# Side-chain choices for a minibinder against a bacterial CoA-binding protein

This site on a bacterial CoA-binding protein mixes nonpolar side chains with charges and exposed backbone. A binder must cover such a surface closely while compensating any polar group it takes away from water.

Target sequence: MTMSTEKDVSVVILGLSDDPSRYAYKAAQRLKDSSYNNVKGVHPSAKPVLGFPVVQSLADIKDPIHTLTIYLNPTKIDPLFEAVLKAKPKRIIFNPGTEHPTLMRIAKQKGIQVIEACTLVLLASKQF

Starting binder, a helical 64-residue design: SMTEEEFVEYILEAALDVVKQLKEDGDERGLRALYREMKKQLRHVFEGEVAEESIEEFRRRMNQ

Structure prediction before any mutation:
């Protein structure tokens, strides 16, 4: 019998493409290797990555999101403000180079935990 | 069972993969943010001299 609520939490990778050279892909690999079972990606291609489903838009994810990890530069985040805030994840991780001060401030005001961190480092250090 | 030194190395290797991509992308702001966040994480995970030595080692490798 396996009981793991930590590994069943919903993780969404915003900007997950099927490109092994990108660190969003490497984050998906480490999540899989760490037995995270509820991982989805968001990318316009909607192409599955490492067996994880990928949808075109964050709005297409209807289930609650625990962790939203962002791999988009700030200019690509601009049109997604409402979708991110409407998703109301428990926490948002802004990976290096993705920091968006305005979204971070508004998310904090709405009670969303905001973390500036590298997801790969958090997974490696057992802090994810 | 991983030793503390092996655990430091494991964490540094994960971050160095990110450094490689950020350099290839020319993302200098991302590199500065990664260094800042690595200092924070290493100080959170490790104590005293281990944290500070690991940060300095990351800085050296990041710039190679």
């Amino acid at each position: 019998m396996t009981m793991s609520t930590e590994k069943d939490v919903s993780v969404v990778i915003l900007g997950l493409s099927d490109d092994p050279s990108r660190y969003a892909y490497k984050a998906a690999q480490r999540l899989k290797d760490s037995s995270y079972n509820n991982v989805k990606g968001v990318h316009p291609s909607a192409k599955p990555v490492l067996g994880f489903p990928v949808v075109q838009s964050l709005a297409d994810i209807k289930d609650p999101i625990h962790t939203l990890t962002i791999y988009l530069n700030p200019t690509k985040i601009d049109p997604l403000f409402e979708a991110v805030l409407k998703a109301k994840p428990k926490r948002i991780i802004f990976n290096p180079g993705t920091e968006h001060p305005t979204l971070m401030r508004i998310a904090k005001q709405k009670g969303i935990q905001v973390i500036e961190a590298c997801t790969l480092v958090l997974l490696a250090s057992k802090q994810f | 069972s991983m030793t503390e030194e092996e655990f430091v190395e494991y964490i540094l290797e994960a971050a160095l993969d990110v450094v490689k991509q950020l350099k290839e992308d020319g993302d200098e702001r991302g590199l500065r943010a990664l260094y800042r966040e690595m200092k924070k994480q290493l100080r959170h995970v490790f104590e005293g001299e281990v944290a500070e030595e690991s940060i300095e080692e990351f800085r050296r490798r990041m710039n190679q």

All structures and binding outcomes here come from a model, and none from an experiment. Each trial is compared with the baseline, the best design so far, and its substitutions carry forward only where stated.

## Trial 1: Q41->V

Q41, on the binder's second helix, rests against target V121. Valine is predicted to bind far better and enters the baseline. It keeps that contact, while binder E37 gains target C118 and V121 and the first helix loses some packing. A shorter side chain may let the second helix settle closer.

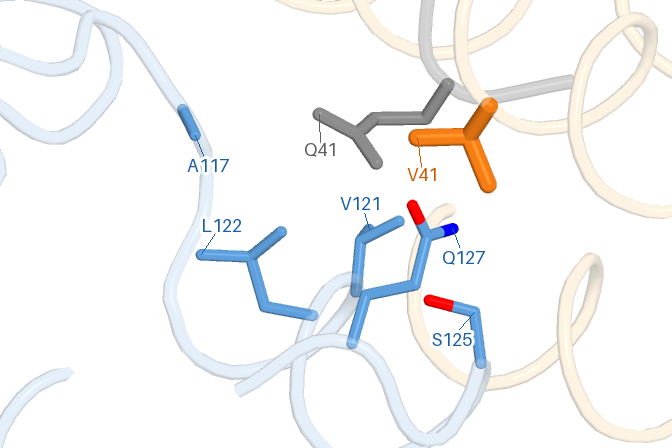
Q41->V near target V121, S125 and Q127, with the old side chain gray, the new one orange and target residues blue. Dashes in these pictures mark polar contacts in a single prediction; a bond that most other predictions lack is treated as absent in the text.

## Trial 2: Q21->R

On the binder's first helix, Q21 touches target Y23. Arginine is expected to reduce affinity. The binder adopts a different pose, with R21 only grazing target Q127. Repulsion from target R22 and K26 is a plausible cause.

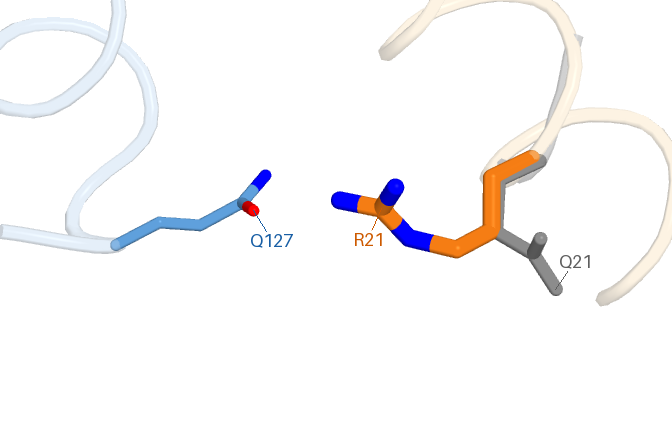
Q21->R near target Q127, with the old binder laid onto the new pose.

## Trial 3: E37->M

Binder E37, in the second helix, contacts target A117, C118 and V121 and hydrogen-bonds to the C118 backbone. Methionine is predicted to boost binding greatly and is carried forward. It lies across target P96, E116, A117 and C118. A flexible, neutral chain probably covers this patch without burying a charge near the acidic E116.

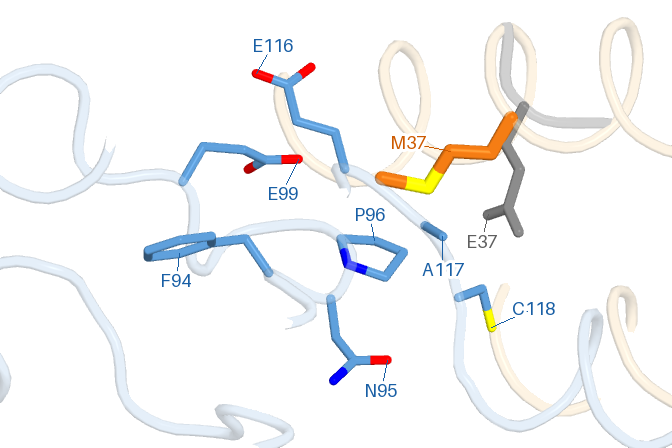
E37->M beside target P96, E116, A117 and C118.

## Trial 4: D17->E/V41->N

Binder D17, in the first helix, scarcely reaches target K26, while binder V41 touches target V121. The pair is expected to enhance affinity, and both substitutions join the baseline. N41 retains the contact and adds a hydrogen bond to target S125, while E17 only brushes target K26 and R30. The new bond may help, but neither substitution is tested alone.

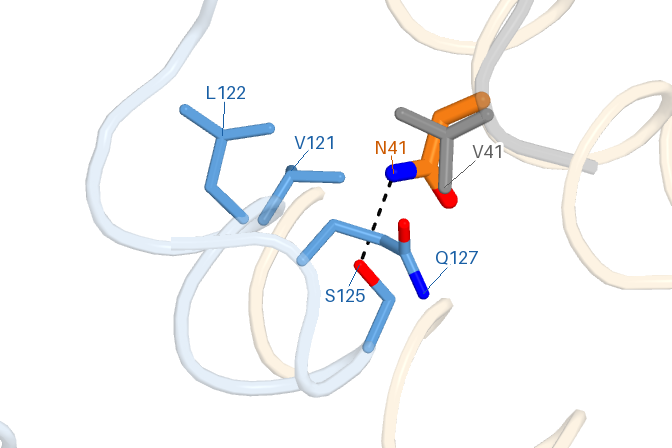
V41->N beside target V121, S125 and Q127.

## Trial 5: I11->T

Binder I11, in the first helix, sits against target A124 and S125. With threonine, the design is predicted to bind worse. The smaller, more polar side chain hardly reaches either, suggesting that nonpolar bulk matters here.

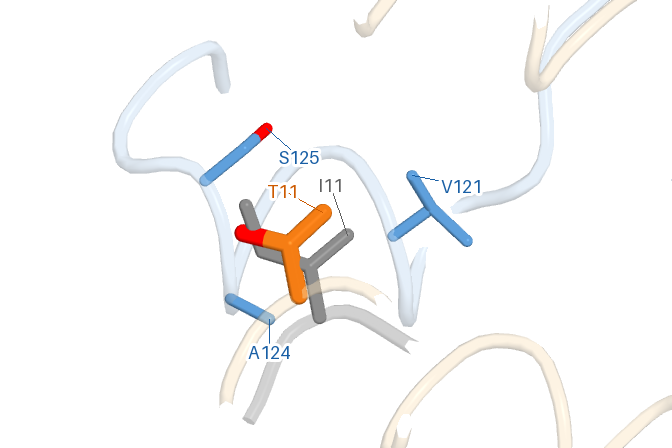
I11->T facing target V121, A124 and S125.

## Trial 6: Y10->F

Binder Y10, in the first helix, touches target A124 and hydrogen-bonds to target R30. Phenylalanine leaves predicted binding about the same. The ring still meets A124, so the lost hydrogen bond seems to contribute little.

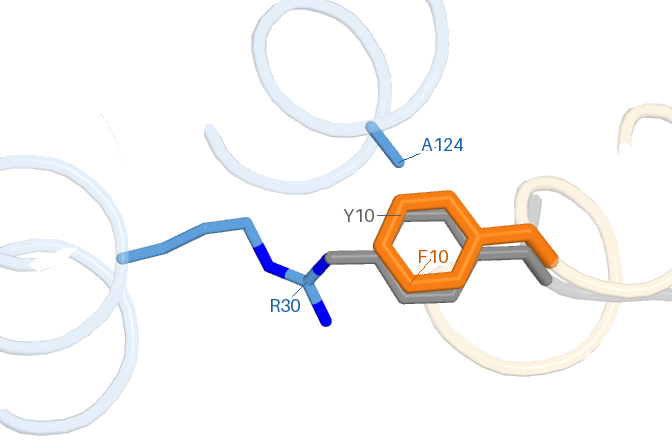
Y10->F beside target R30 and A124.

## Trial 7: Q21->W

Binder Q21 now contacts target R22 and Y23 and hydrogen-bonds to the Y23 backbone. Expected affinity is essentially unchanged with tryptophan. It touches both residues, but the hydrogen bond disappears, as does binder D25's salt bridge to R22. The broad ring may offset these losses.

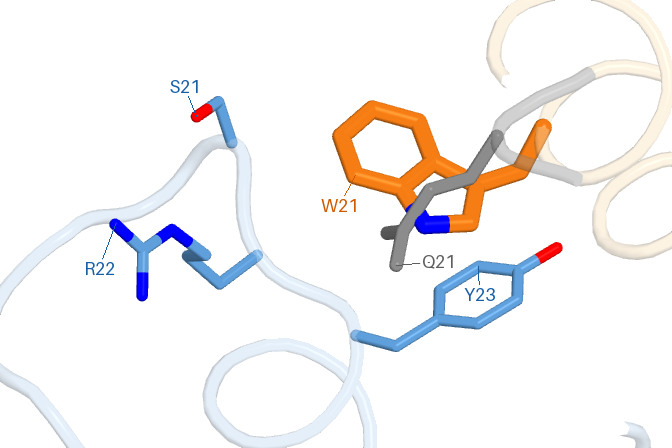
Q21->W beside target S21, R22 and Y23.

## Trial 8: R29->E/L34->A

In the binder's second helix, R29 hydrogen-bonds to the target G97 backbone, and L34 covers target P96 and C118. By the model, this variant is far less likely to bind. E29 makes no lasting contact and A34 only skims P96, while contacts along the first helix rearrange. Either loss could be responsible.

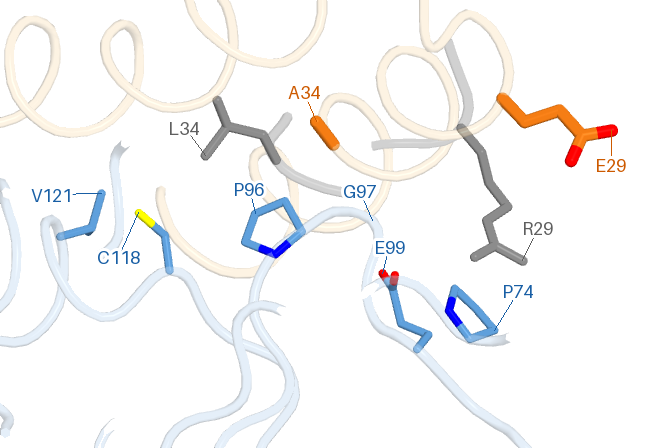
R29->E/L34->A near target P96, G97, E99 and C118.

## Trial 9: V18->F

Binder V18, in the first helix, nestles among target Y23, C118 and L120. Phenylalanine is predicted to diminish binding sharply. It reaches target Y71 and P96 but leaves L120, and binder Q21 and D25 lose their hold on target R22. The ring is probably too large to fit without displacing its neighbors.

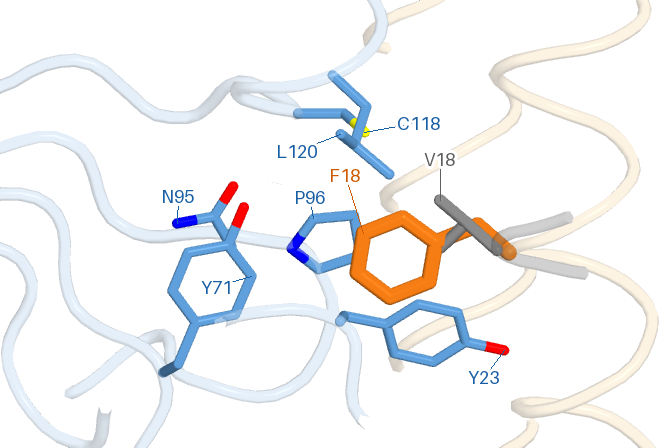
V18->F among target Y23, Y71, P96, C118 and L120.

## Trial 10: D27->N/M37->E

Binder D27, in a loop, grazes target G97, while binder M37 spans target P96 and E116 through C118. A large drop in affinity is expected. N27 remains marginal, and E37 regains its hydrogen bond to the C118 backbone but leaves P96 and E116. The restored charge is a likely contributor, though the pair does not isolate it.

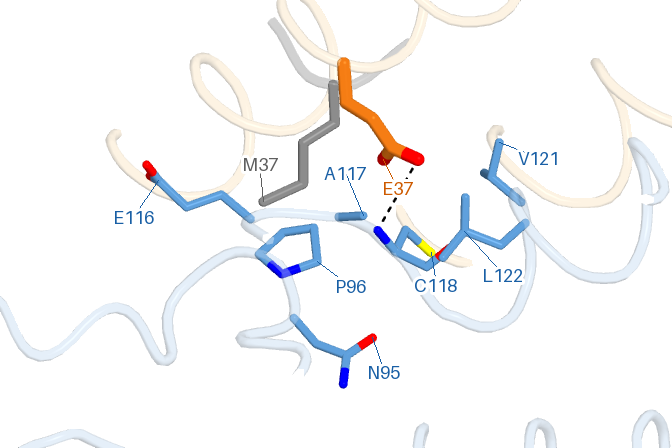
M37->E near target P96, E116, C118 and V121.

## Trial 11: L34->Y

Binder L34 lies against target P96 and C118. The tyrosine variant is predicted to bind far worse. The model cannot place it reliably, so contacts offer no explanation, though a rigid, hydroxyl-bearing ring may not fit here.

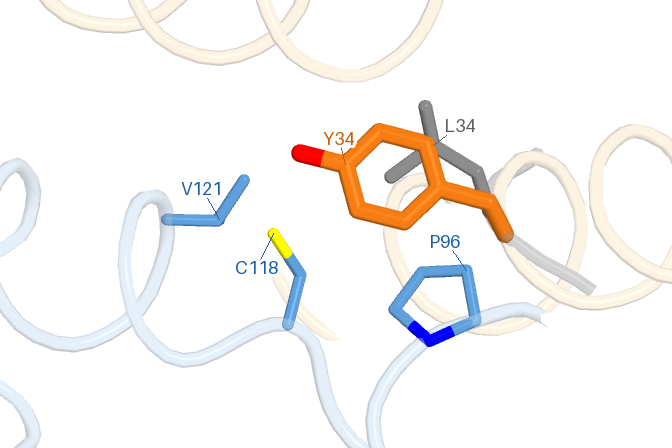
L34->Y laid onto the earlier design's pose, near target P96, C118 and V121.

## Trial 12: Y10->F/G30->D

Binder Y10 meets target R30 and A124, while binder G30, in the second helix, lightly touches target P96 and G97. Together the substitutions are expected to reduce affinity greatly. F10 keeps A124, but D30 sits near target E99, and binder D25 loses its salt bridge. Since Y10->F alone is neutral, the aspartate is the likely cause, perhaps through charge repulsion.

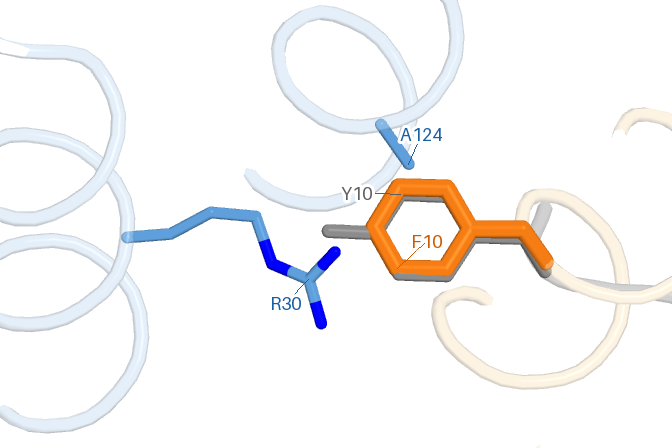
The Y10->F substitution beside target R30 and A124.

## Trial 13: M37->E

Binder M37 covers target P96, E116, A117 and C118. Glutamate alone is predicted to diminish binding. It retains only A117, supporting the idea that this patch prefers an uncharged side chain. The larger drop in trial 10 suggests that D27->N may add a cost there.

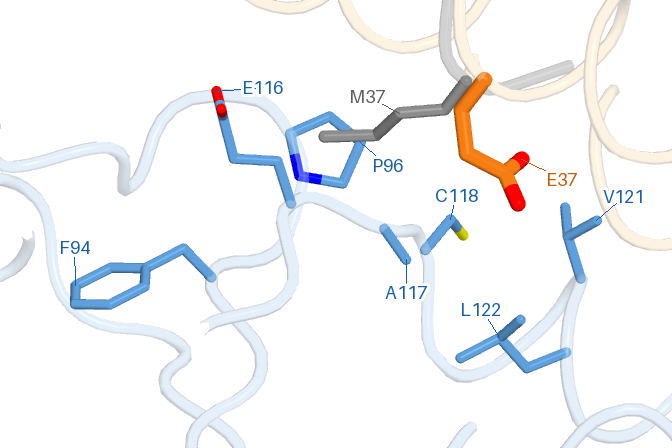
M37->E beside target P96, E116, A117 and C118.

## Trial 14: Y10->K/H44->A

Binder Y10 contacts target R30 and A124, and binder H44, in the second helix, touches and hydrogen-bonds to target Q127. Binding becomes far less likely, by the model, and no dependable pose emerges. Lysine could repel R30 and alanine could forfeit Q127, but their effects cannot be separated.

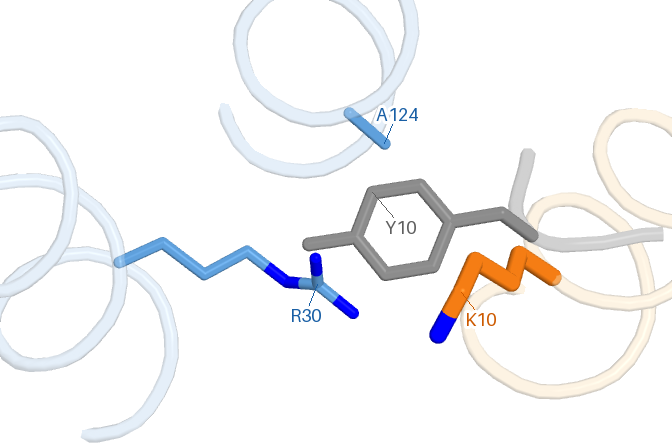
Y10->K laid onto the earlier design's pose, near target R30 and A124.

## Trial 15: L22->I

Binder L22, in the first helix, leans on target Y23. Isoleucine is predicted to bind worse. It makes only glancing contact with target Y23 and P96, possibly because branching nearer the backbone puts its bulk out of reach.

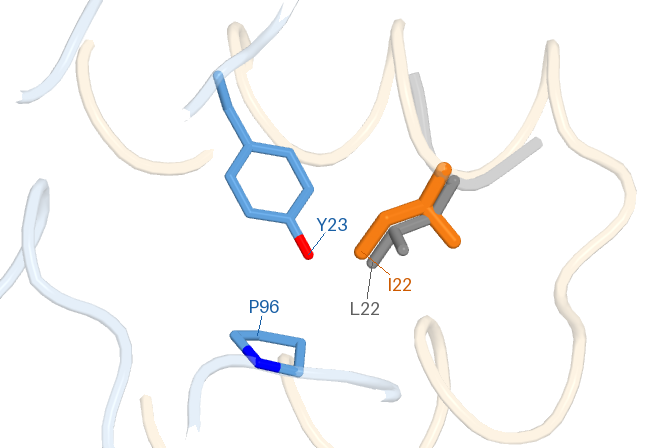
L22->I near target Y23 and P96.

## Trial 16: L22->Y/N41->D

Binder L22 touches target Y23, while binder N41 meets target V121 and hydrogen-bonds to S125. The pair is expected to reduce affinity severely. With no reliable pose, crowding by tyrosine and burial of aspartate's charge both remain conjecture.

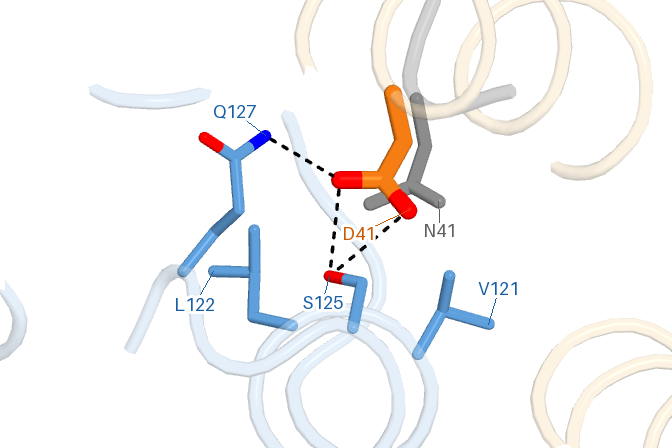
N41->D near target V121, S125 and Q127.

## Trial 17: Q21->L

Binder Q21 lies against target R22 and Y23, hydrogen-bonding to the latter's backbone. Leucine makes little difference to predicted binding. It contacts target Y23 and K26, and binder E17 gains a salt bridge to K26, perhaps compensating for the lost bond.

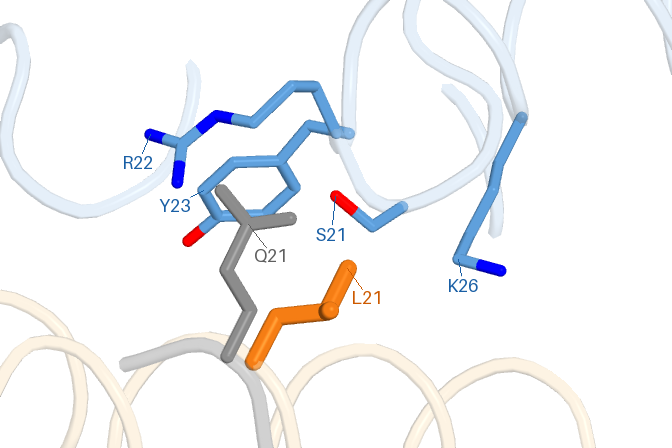
Q21->L beside target R22, Y23 and K26.

## The resulting design

The best design is the baseline from trial 4. It carries D17->E/E37->M/Q41->N relative to the start and is predicted to bind far better, with a confidently modelled interface.

Final sequence: SMTEEEFVEYILEAALEVVKQLKEDGDERGLRALYRMMKKNLRHVFEGEVAEESIEEFRRRMNQ

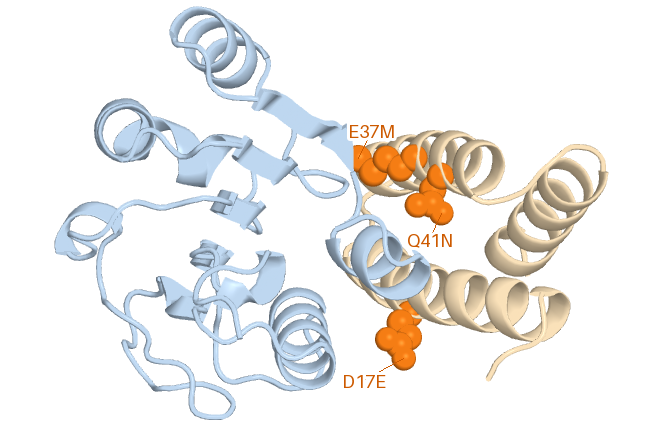
The final complex, with the target pale blue, the binder pale orange and side chains that differ from the start as orange spheres.

## What this target wants from a binder

The predictions favor a closely fitted nonpolar center: binder M37 and L34 over target P96 and C118, binder V18 and L22 against target Y23, and binder I11 against target A124 and S125. At binder position 41 they favor a compact, neutral side chain beside target V121, either valine or, together with E17, asparagine.

The edges appear more tolerant. Binder position 10 accepts tyrosine or phenylalanine, and position 21 accepts glutamine, leucine or tryptophan. Binder D25, R29, R36 and H44 make polar contacts with target R22, G97, E116 and Q127, respectively, though none is tested alone.

On the binder, the predictions argue against aromatic rings at 18 and 34, threonine at 11, isoleucine at 22 and, near like charges on the target, arginine at 21 or acids at 30 and 37.